Substitutions in a minibinder against a Chryseobacterium nucleotidyltransferase-like protein

The target was a nucleotidyltransferase-like protein from Chryseobacterium. Its site comprised a largely hydrophobic helical face, neighbouring strands, and loops bearing aromatic and charged residues.

Target sequence: MLNEILKKLSEKENLVFVGSVSLMLQGFDVEPKDIDIVVTDLNNLENYTEYETDSKFSFSGKRAYILGEICIDIFIEDELPEYTTINGLKCETIFCMKRYYYIILPLVDSYWQNVIKSKLKILK

Starting binder, 79 residues: QSFEAELLKLLQSPEFSPVRSGRILFELYKPSLRSATPERLRTLITVSRVFAARARSPAVRSAYDRFIRKLERALRRAR

In silico complex, binder last:
């Protein structure tokens, strides 16, 4: 079910998986709760309905439900992040993810700093 | 250091380019849901307006405008 959804999303050329899905696809032992993607436009995503009740958690794009349980968080940017391709799926590189975490670390509270530090240990 | 000072340092970094800024701003907003101060929200609005003005595509500009509206609503509730 999840793999079918990921394959369908990957048909869009200008789409990169980020977050826990990217980690899972790169062999880390994680169970994704959301599908986080970066895109440069919304072409071929028009059939996903924006979910207004969760809009305060989405950024710069649309949020949709899949199977009523998993959300797709869509981030629209002018460029894709650095990525590697795993079985035809574009995944944000571990290097890019670590750089991102180091950037935000001084800007968040101590609770989130501990979460980020744990993730950085996993990504060694 | 204040949140504003740290964010200004980030804006001058090559790592915080306009083309990748949306996810960073979201992560800075996300933790603030529980402890958002008006000052933090105003700073995020100001920075988001800069990146909206620098966005290259209409879709990205629209996404930043939508995010700014979310921040403005949050600011009104935080008073």

All structures and outcomes described here were predicted by computation, and none was measured. Each variant was built on and compared with the incumbent, the best design so far. Substituted residues belong to the binder, and their contact partners to the target.

1. The first variant combined Leu7→His in helix 1, Glu15→Arg in the following loop and Ala63→Arg in helix 4. Leu7 had touched target Leu107, Glu15 had paired with Arg99, and Ala63 had met Ile76. Computed binding went down sharply. No reliable pose emerged; repulsion from Arg99 or crowding at Ile76 may have contributed.

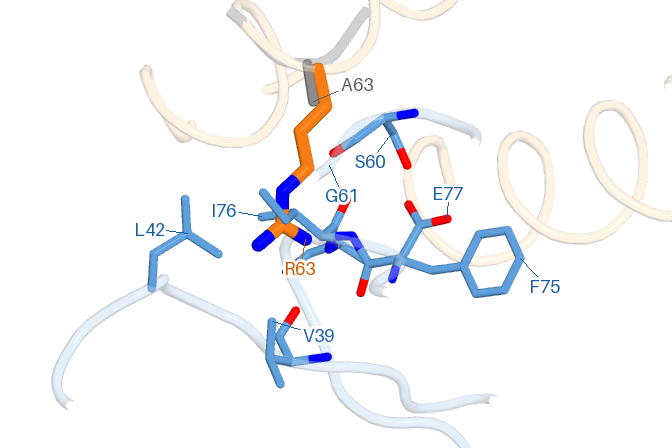
Ala63→Arg overlaid on the earlier pose near target Ser60 and Ile76, with the old side chain gray, the new one orange and target residues blue. Each close-up shows one of several predicted models, with close polar atoms joined by dashes; the text follows the consensus of the predictions, so the two can differ.

2. Leu10→Trp (helix 1), Ala55→Val (loop) and Val60→Leu (helix 4) enlarged three side chains. Leu10 had contacted target Ile103, Ala55 had grazed Asp78, and Val60 had rested on Ile76, Glu77 and Asp78. The predicted effect was negative. Trp10 additionally reached Leu107, but Leu60 lost Asp78 and binder Ser57 lost a hydrogen bond to it, suggesting a poorer fit there.

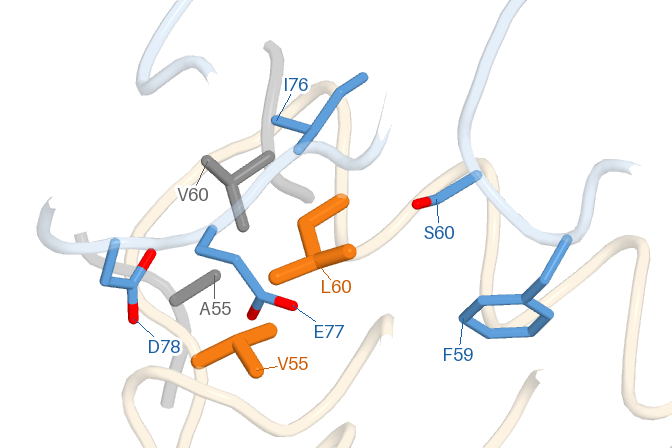
Val60→Leu and Ala55→Val with target Ile76, Glu77 and Asp78.

3. Arg23→Gln and Leu25→Trp in helix 2 accompanied Phe67→Met in helix 4. Arg23 had lain against target Val18, Val38 and Phe75 while salt-bridging Glu92; Leu25 had lacked a stable partner, and Phe67 had touched Phe59. The variant came out behind in the prediction. Its placement was uncertain, possibly because neutral glutamine could not replace the salt bridge.

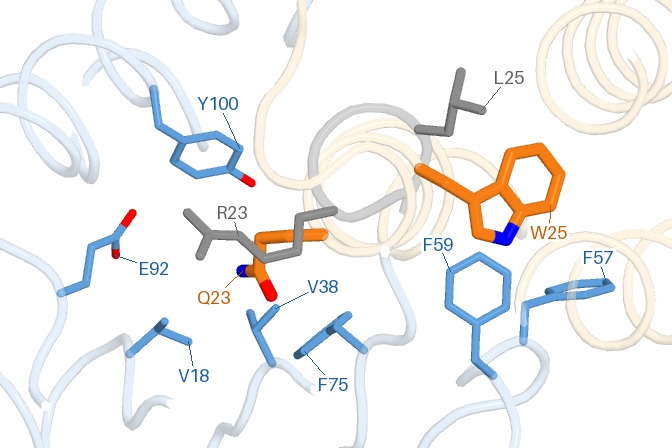
Arg23→Gln and Leu25→Trp with target Phe59, Phe75 and Glu92.

4. Arg23→Met was joined by Val19→Ala, at a loop position touching target Asp78 and Glu79, and Glu27→Gly, where helix 2 met Tyr100 and Ile104. Computed binding fell steeply, and no dependable pose remained. Methionine cannot form arginine's salt bridge with Glu92, and glycine may have loosened the helix.

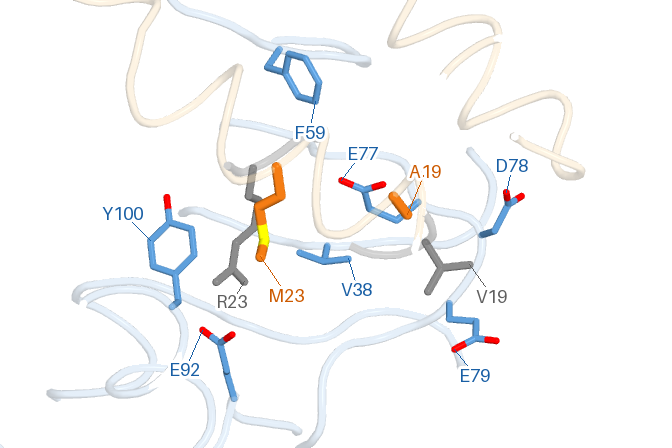
Arg23→Met and Val19→Ala overlaid on the earlier pose, with target Asp78, Glu79 and Glu92.

5. Leu28→Thr in helix 2 came with Tyr64→Val and Lys70→Thr in helix 4. Leu28 had contacted target Leu107, Tyr64 had brushed Phe59 and Glu77, and Lys70 had hydrogen-bonded to the backbone of Ser55 and Ser58. The predicted effect was strongly negative. The binder could not be placed confidently, perhaps because the shorter side chains no longer reached their partners.

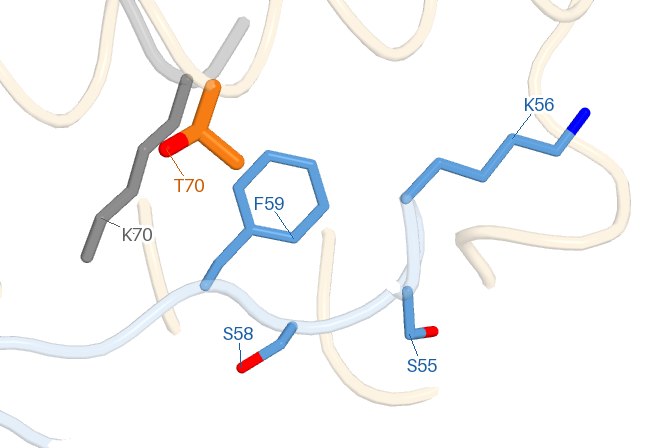
Lys70→Thr with target Ser55 and Ser58.

6. This variant carried Glu6→Asp (helix 1), Arg23→Lys and Arg66→Tyr (helix 4). Glu6 had touched target Leu107, Arg23 had bridged to Glu92, and Arg66 had skimmed Glu50, Gly61 and Lys62. It came out far behind in the prediction, without a trustworthy pose. Positive charge alone may not suffice at position 23, although the other substitutions could have been responsible.

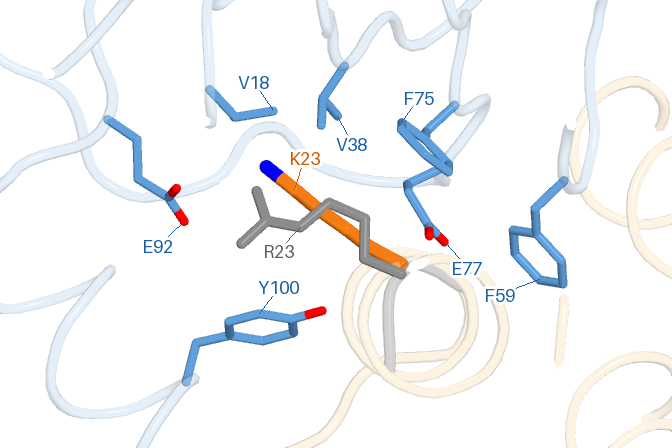
Arg23→Lys overlaid on the earlier pose, with target Val18, Phe75 and Glu92.

7. Gly22→Gln, Glu27→Gln and Lys30→Arg all lay in helix 2. The Gly22 backbone had hydrogen-bonded to target Glu77, Glu27 had met Tyr100 and Ile104, and Lys30 had made no lasting contact. Computed binding went up, and all three were carried forward. Gln22 lay against Phe59 and Glu77 and hydrogen-bonded to the Ile76 backbone, while Gln27 kept Ile104 and Arg30 grazed Lys56. Filling the space beside glycine plausibly helped, though no substitution was tested alone.

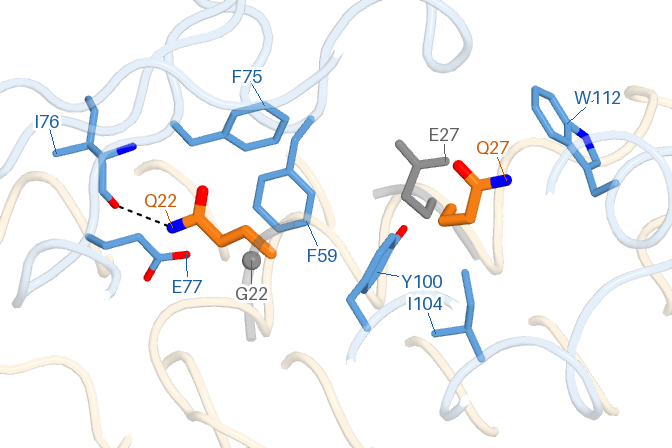
Gly22→Gln and Glu27→Gln with target Phe59, Ile76, Glu77 and Ile104.

8. Helix 4 received Val60→Ala, Ala63→Ser and Phe67→Met. Val60 had spanned target Ile76 to Asp78, Ala63 had brushed Phe59 and Ser60, and Phe67 had leaned on Phe59. The prediction put this variant behind the new incumbent. Ala60 retained only Ile76, Ser63 made glancing contacts and Met67 kept Phe59, so reduced coverage of the strand was a possible cause.

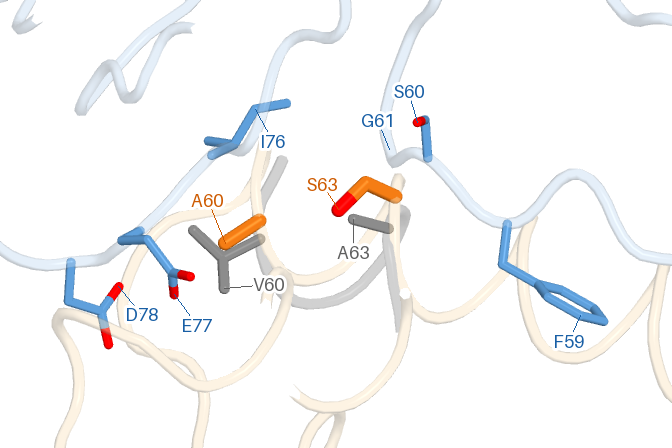
Val60→Ala and Ala63→Ser with target Ile76, Glu77 and Asp78.

9. Arg23→Thr, Phe26→Trp and Lys70→Leu were made together. Arg23 had paired with target Glu92; Phe26, in helix 2, had nestled against Lys56 to Phe59 and Phe75; Lys70 had engaged Asp54 and the Ser58 backbone. Computed binding dropped markedly. Trp26 gained a hydrogen bond to the Phe57 backbone, but Thr23 touched only Tyr100 and Leu70 scarcely reached the target. The lost polar contacts probably outweighed the gain.

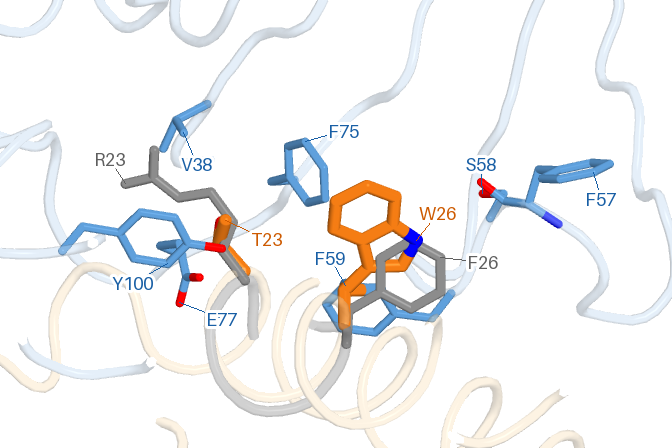
Phe26→Trp and Arg23→Thr with target Phe57, Phe59, Phe75 and Tyr100.

10. Glu6→Lys and Arg20→Ala (helix 2) were combined with Phe67→Met. Glu6 had contacted target Leu107, Arg20 had salt-bridged Glu92 and rested on Tyr100, and Phe67 had met Phe59. A large negative effect was predicted. Met67 preserved its contact, whereas Lys6 and Ala20 hardly touched the target, making the loss of Arg20 one likely contributor.

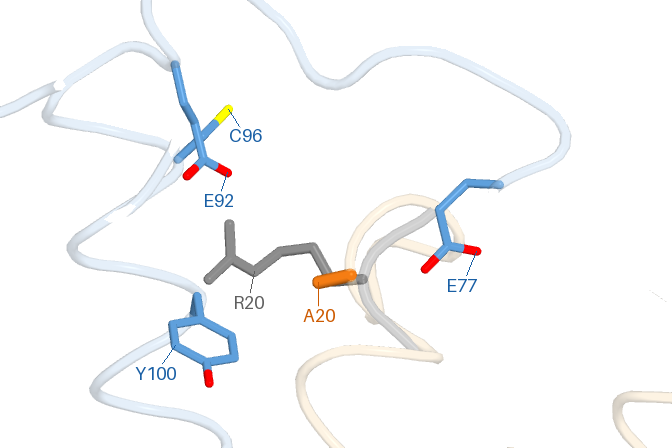
Arg20→Ala with target Glu92 and Tyr100.

11. Glu15→Gln, Leu25→Ala and Ala55→Met came next. In the incumbent, Glu15 lay against target Arg99 and Ile103, Leu25 touched Phe59, and Ala55 grazed Asp78. The variant finished far behind in the prediction. Its pose was unresolved, but losing the charge near Arg99 and the bulk near Phe59 may both have mattered.

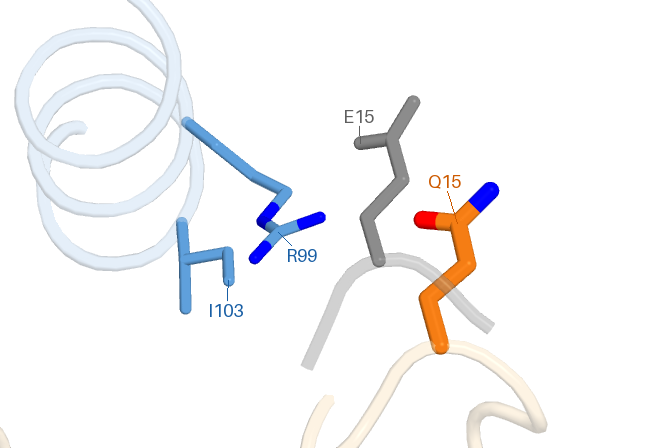
Glu15→Gln with target Arg99 and Ile103.

12. Glu15→Asp was tried with Ser21→Phe and Phe26→Lys in helix 2. Glu15 had met target Arg99 and Ile103, Ser21 had skimmed Glu77, and Phe26 had sat among Phe57, Phe59 and Phe75. Computed binding went down substantially, even though Asp15 paired with Arg99 and Lys26 with Asp36 and Asp73. Phe21 found no steady partner. Of the aromatic residues, Lys26 kept only Phe75, suggesting that salt bridges did not compensate for the lost ring contacts.

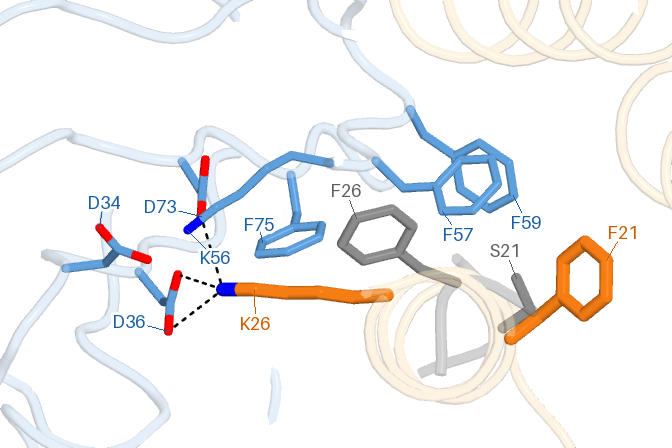
Phe26→Lys and Ser21→Phe with target Asp36, Phe59, Asp73 and Phe75.

13. Glu15→Tyr accompanied Leu28→Asp and Tyr29→Thr in helix 2. Glu15 had touched target Arg99 and Ile103, Leu28 had covered Leu107, and Tyr29 had lacked a regular contact. The predicted effect was heavily negative. The binder shifted, with Tyr15 adding Phe95 and Thr29 reaching Phe57. Asp28 left Leu107 and only brushed Asp109, consistent with an acid being ill suited to a hydrophobic patch beside another acid.

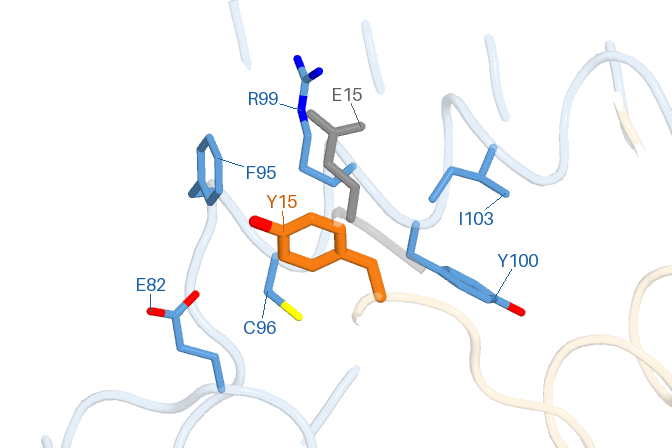
Glu15→Tyr with target Phe95, Arg99 and Ile103, the old binder overlaid on the new pose.

14. Glu6→Ile, Phe16→Asn (loop) and Ala59→Gly (helix 4) replaced a residue resting on target Leu107 and two that lightly touched Ile103 and Ile76, respectively. Computed binding declined. Each kept its partner, so those contacts did not explain the result, although binder Leu7 lost Leu107 and binder Glu15 lost Ile103.

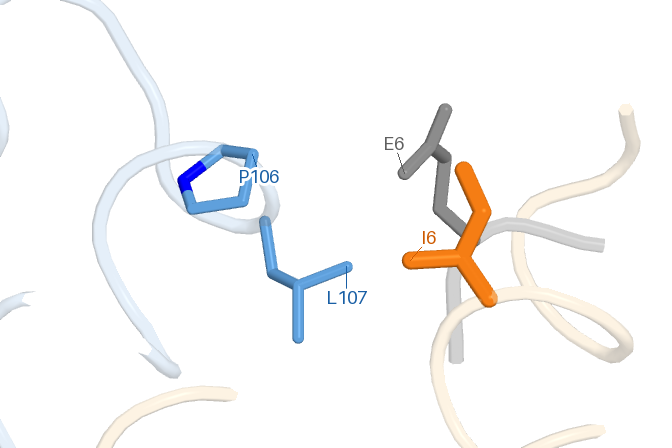
Glu6→Ile with target Pro106 and Leu107.

15. The loop substitutions Phe16→Trp and Arg56→Asn were combined with Lys70→Arg. Phe16 had grazed target Ile103, Arg56 had held Asp78 and salt-bridged Glu79, and Lys70 had engaged Asp54 and Ser58. The prediction placed the variant far behind. Trp16 had no stable contact, Asn56 kept only Asp78, and Arg70 moved to Lys56 and Phe57. Losing the Glu79 salt bridge may have been part of the cost.

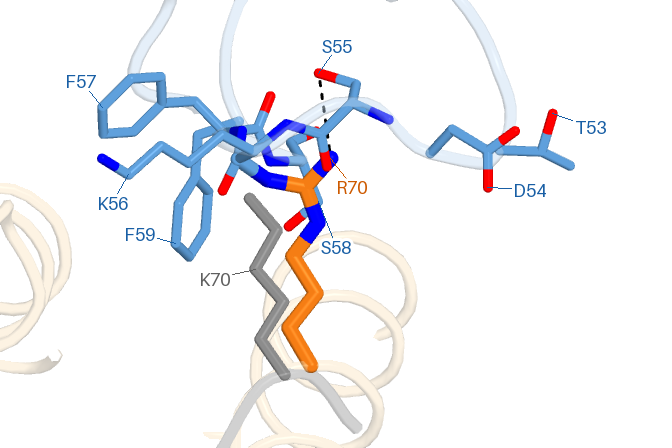
Lys70→Arg with target Asp54, Lys56, Phe57 and Ser58.

16. Val19→Pro, just before helix 2, came with Phe26→His and Pro31→Ser within it. Val19 had touched target Glu77, Leu80 and Pro81, Phe26 had occupied the aromatic cluster, and Pro31 had skimmed Asp109 and Trp112. The variant came out ahead in the prediction and became the incumbent. Pro19 kept Leu80 and Pro81, His26 retained Phe57, Phe59 and Phe75, and Ser31 met Val108 and hydrogen-bonded to the Asp109 backbone. That bond may have helped, as may having proline in the loop rather than the helix.

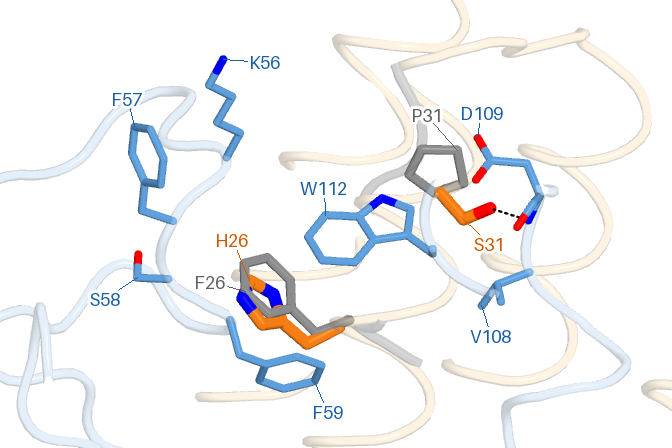
Phe26→His and Pro31→Ser with target Phe57, Phe59, Val108 and Asp109.

17. Arg34→His in helix 2 was joined by Phe67→Arg and Lys70→Arg. Arg34 had salt-bridged target Asp109 and touched Tyr111, Phe67 had met Phe59, and Lys70 had bonded to the Ser55 and Ser58 backbone. The predicted effect was negative. His34 merely grazed Asp109, Arg67 turned to Ser60, and Arg70 paired with Glu52 and touched Phe59. Binder His26 also lost Phe57 and Phe59, so disturbed aromatic contacts may have compounded the loss at Asp109.

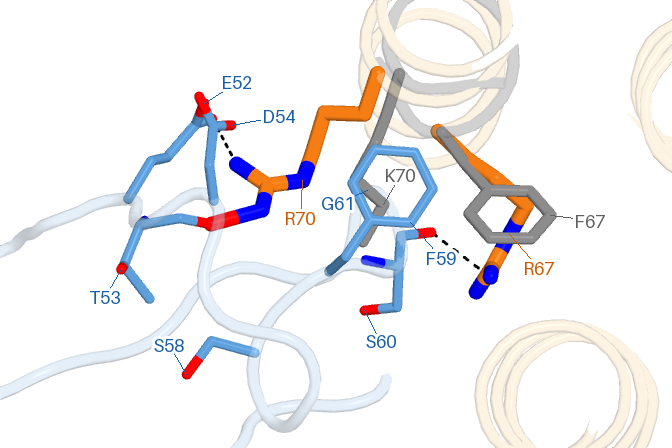
Lys70→Arg and Phe67→Arg with target Glu52, Phe59 and Ser60.

Variant 16 was the best design overall and came out far ahead of the start in the prediction. It carried Val19→Pro, Gly22→Gln, Phe26→His, Glu27→Gln, Lys30→Arg and Pro31→Ser.

Final binder: QSFEAELLKLLQSPEFSPPRSQRILHQLYRSSLRSATPERLRTLITVSRVFAARARSPAVRSAYDRFIRKLERALRRAR

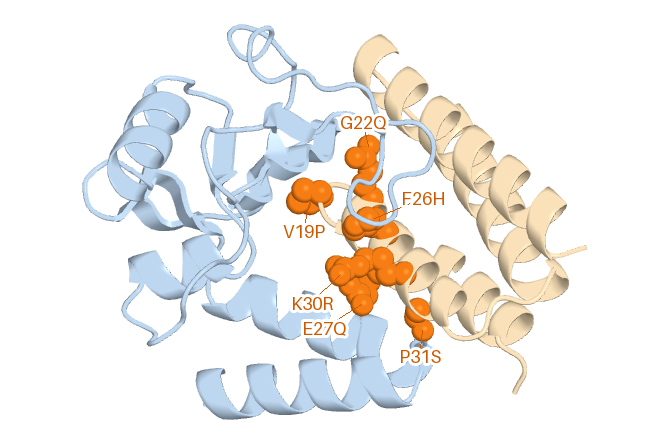
The final complex, with the target pale blue, the binder pale orange and side chains differing from the start as orange spheres.

The predictions favored an interface centred on binder helix 2, although grouped substitutions left each positional preference an inference. Arginine suited position 23, crossing target Val18, Val38 and Phe75 to reach Glu92; every variant replacing it fell behind. Also favored were glutamine at 22 against the Ile76 backbone, histidine or phenylalanine at 26 among the target's phenylalanines, leucine at 28 on Leu107, and a small hydrogen-bonding residue at 31. Arginines at 20 and 34 flanked these positions, meeting Tyr100 and Asp109.

Outside that helix, the predictions favored binder Glu15 beside target Arg99, proline at 19, arginine at 56 beside Glu79, valine at 60 on Ile76 to Asp78, phenylalanine at 67 on Phe59, and lysine at 70 against the loop backbone. They disfavored variants that put charged residues at 26, 28 or 67, resized Val60, or shortened the long basic side chains, even when new contacts appeared in exchange.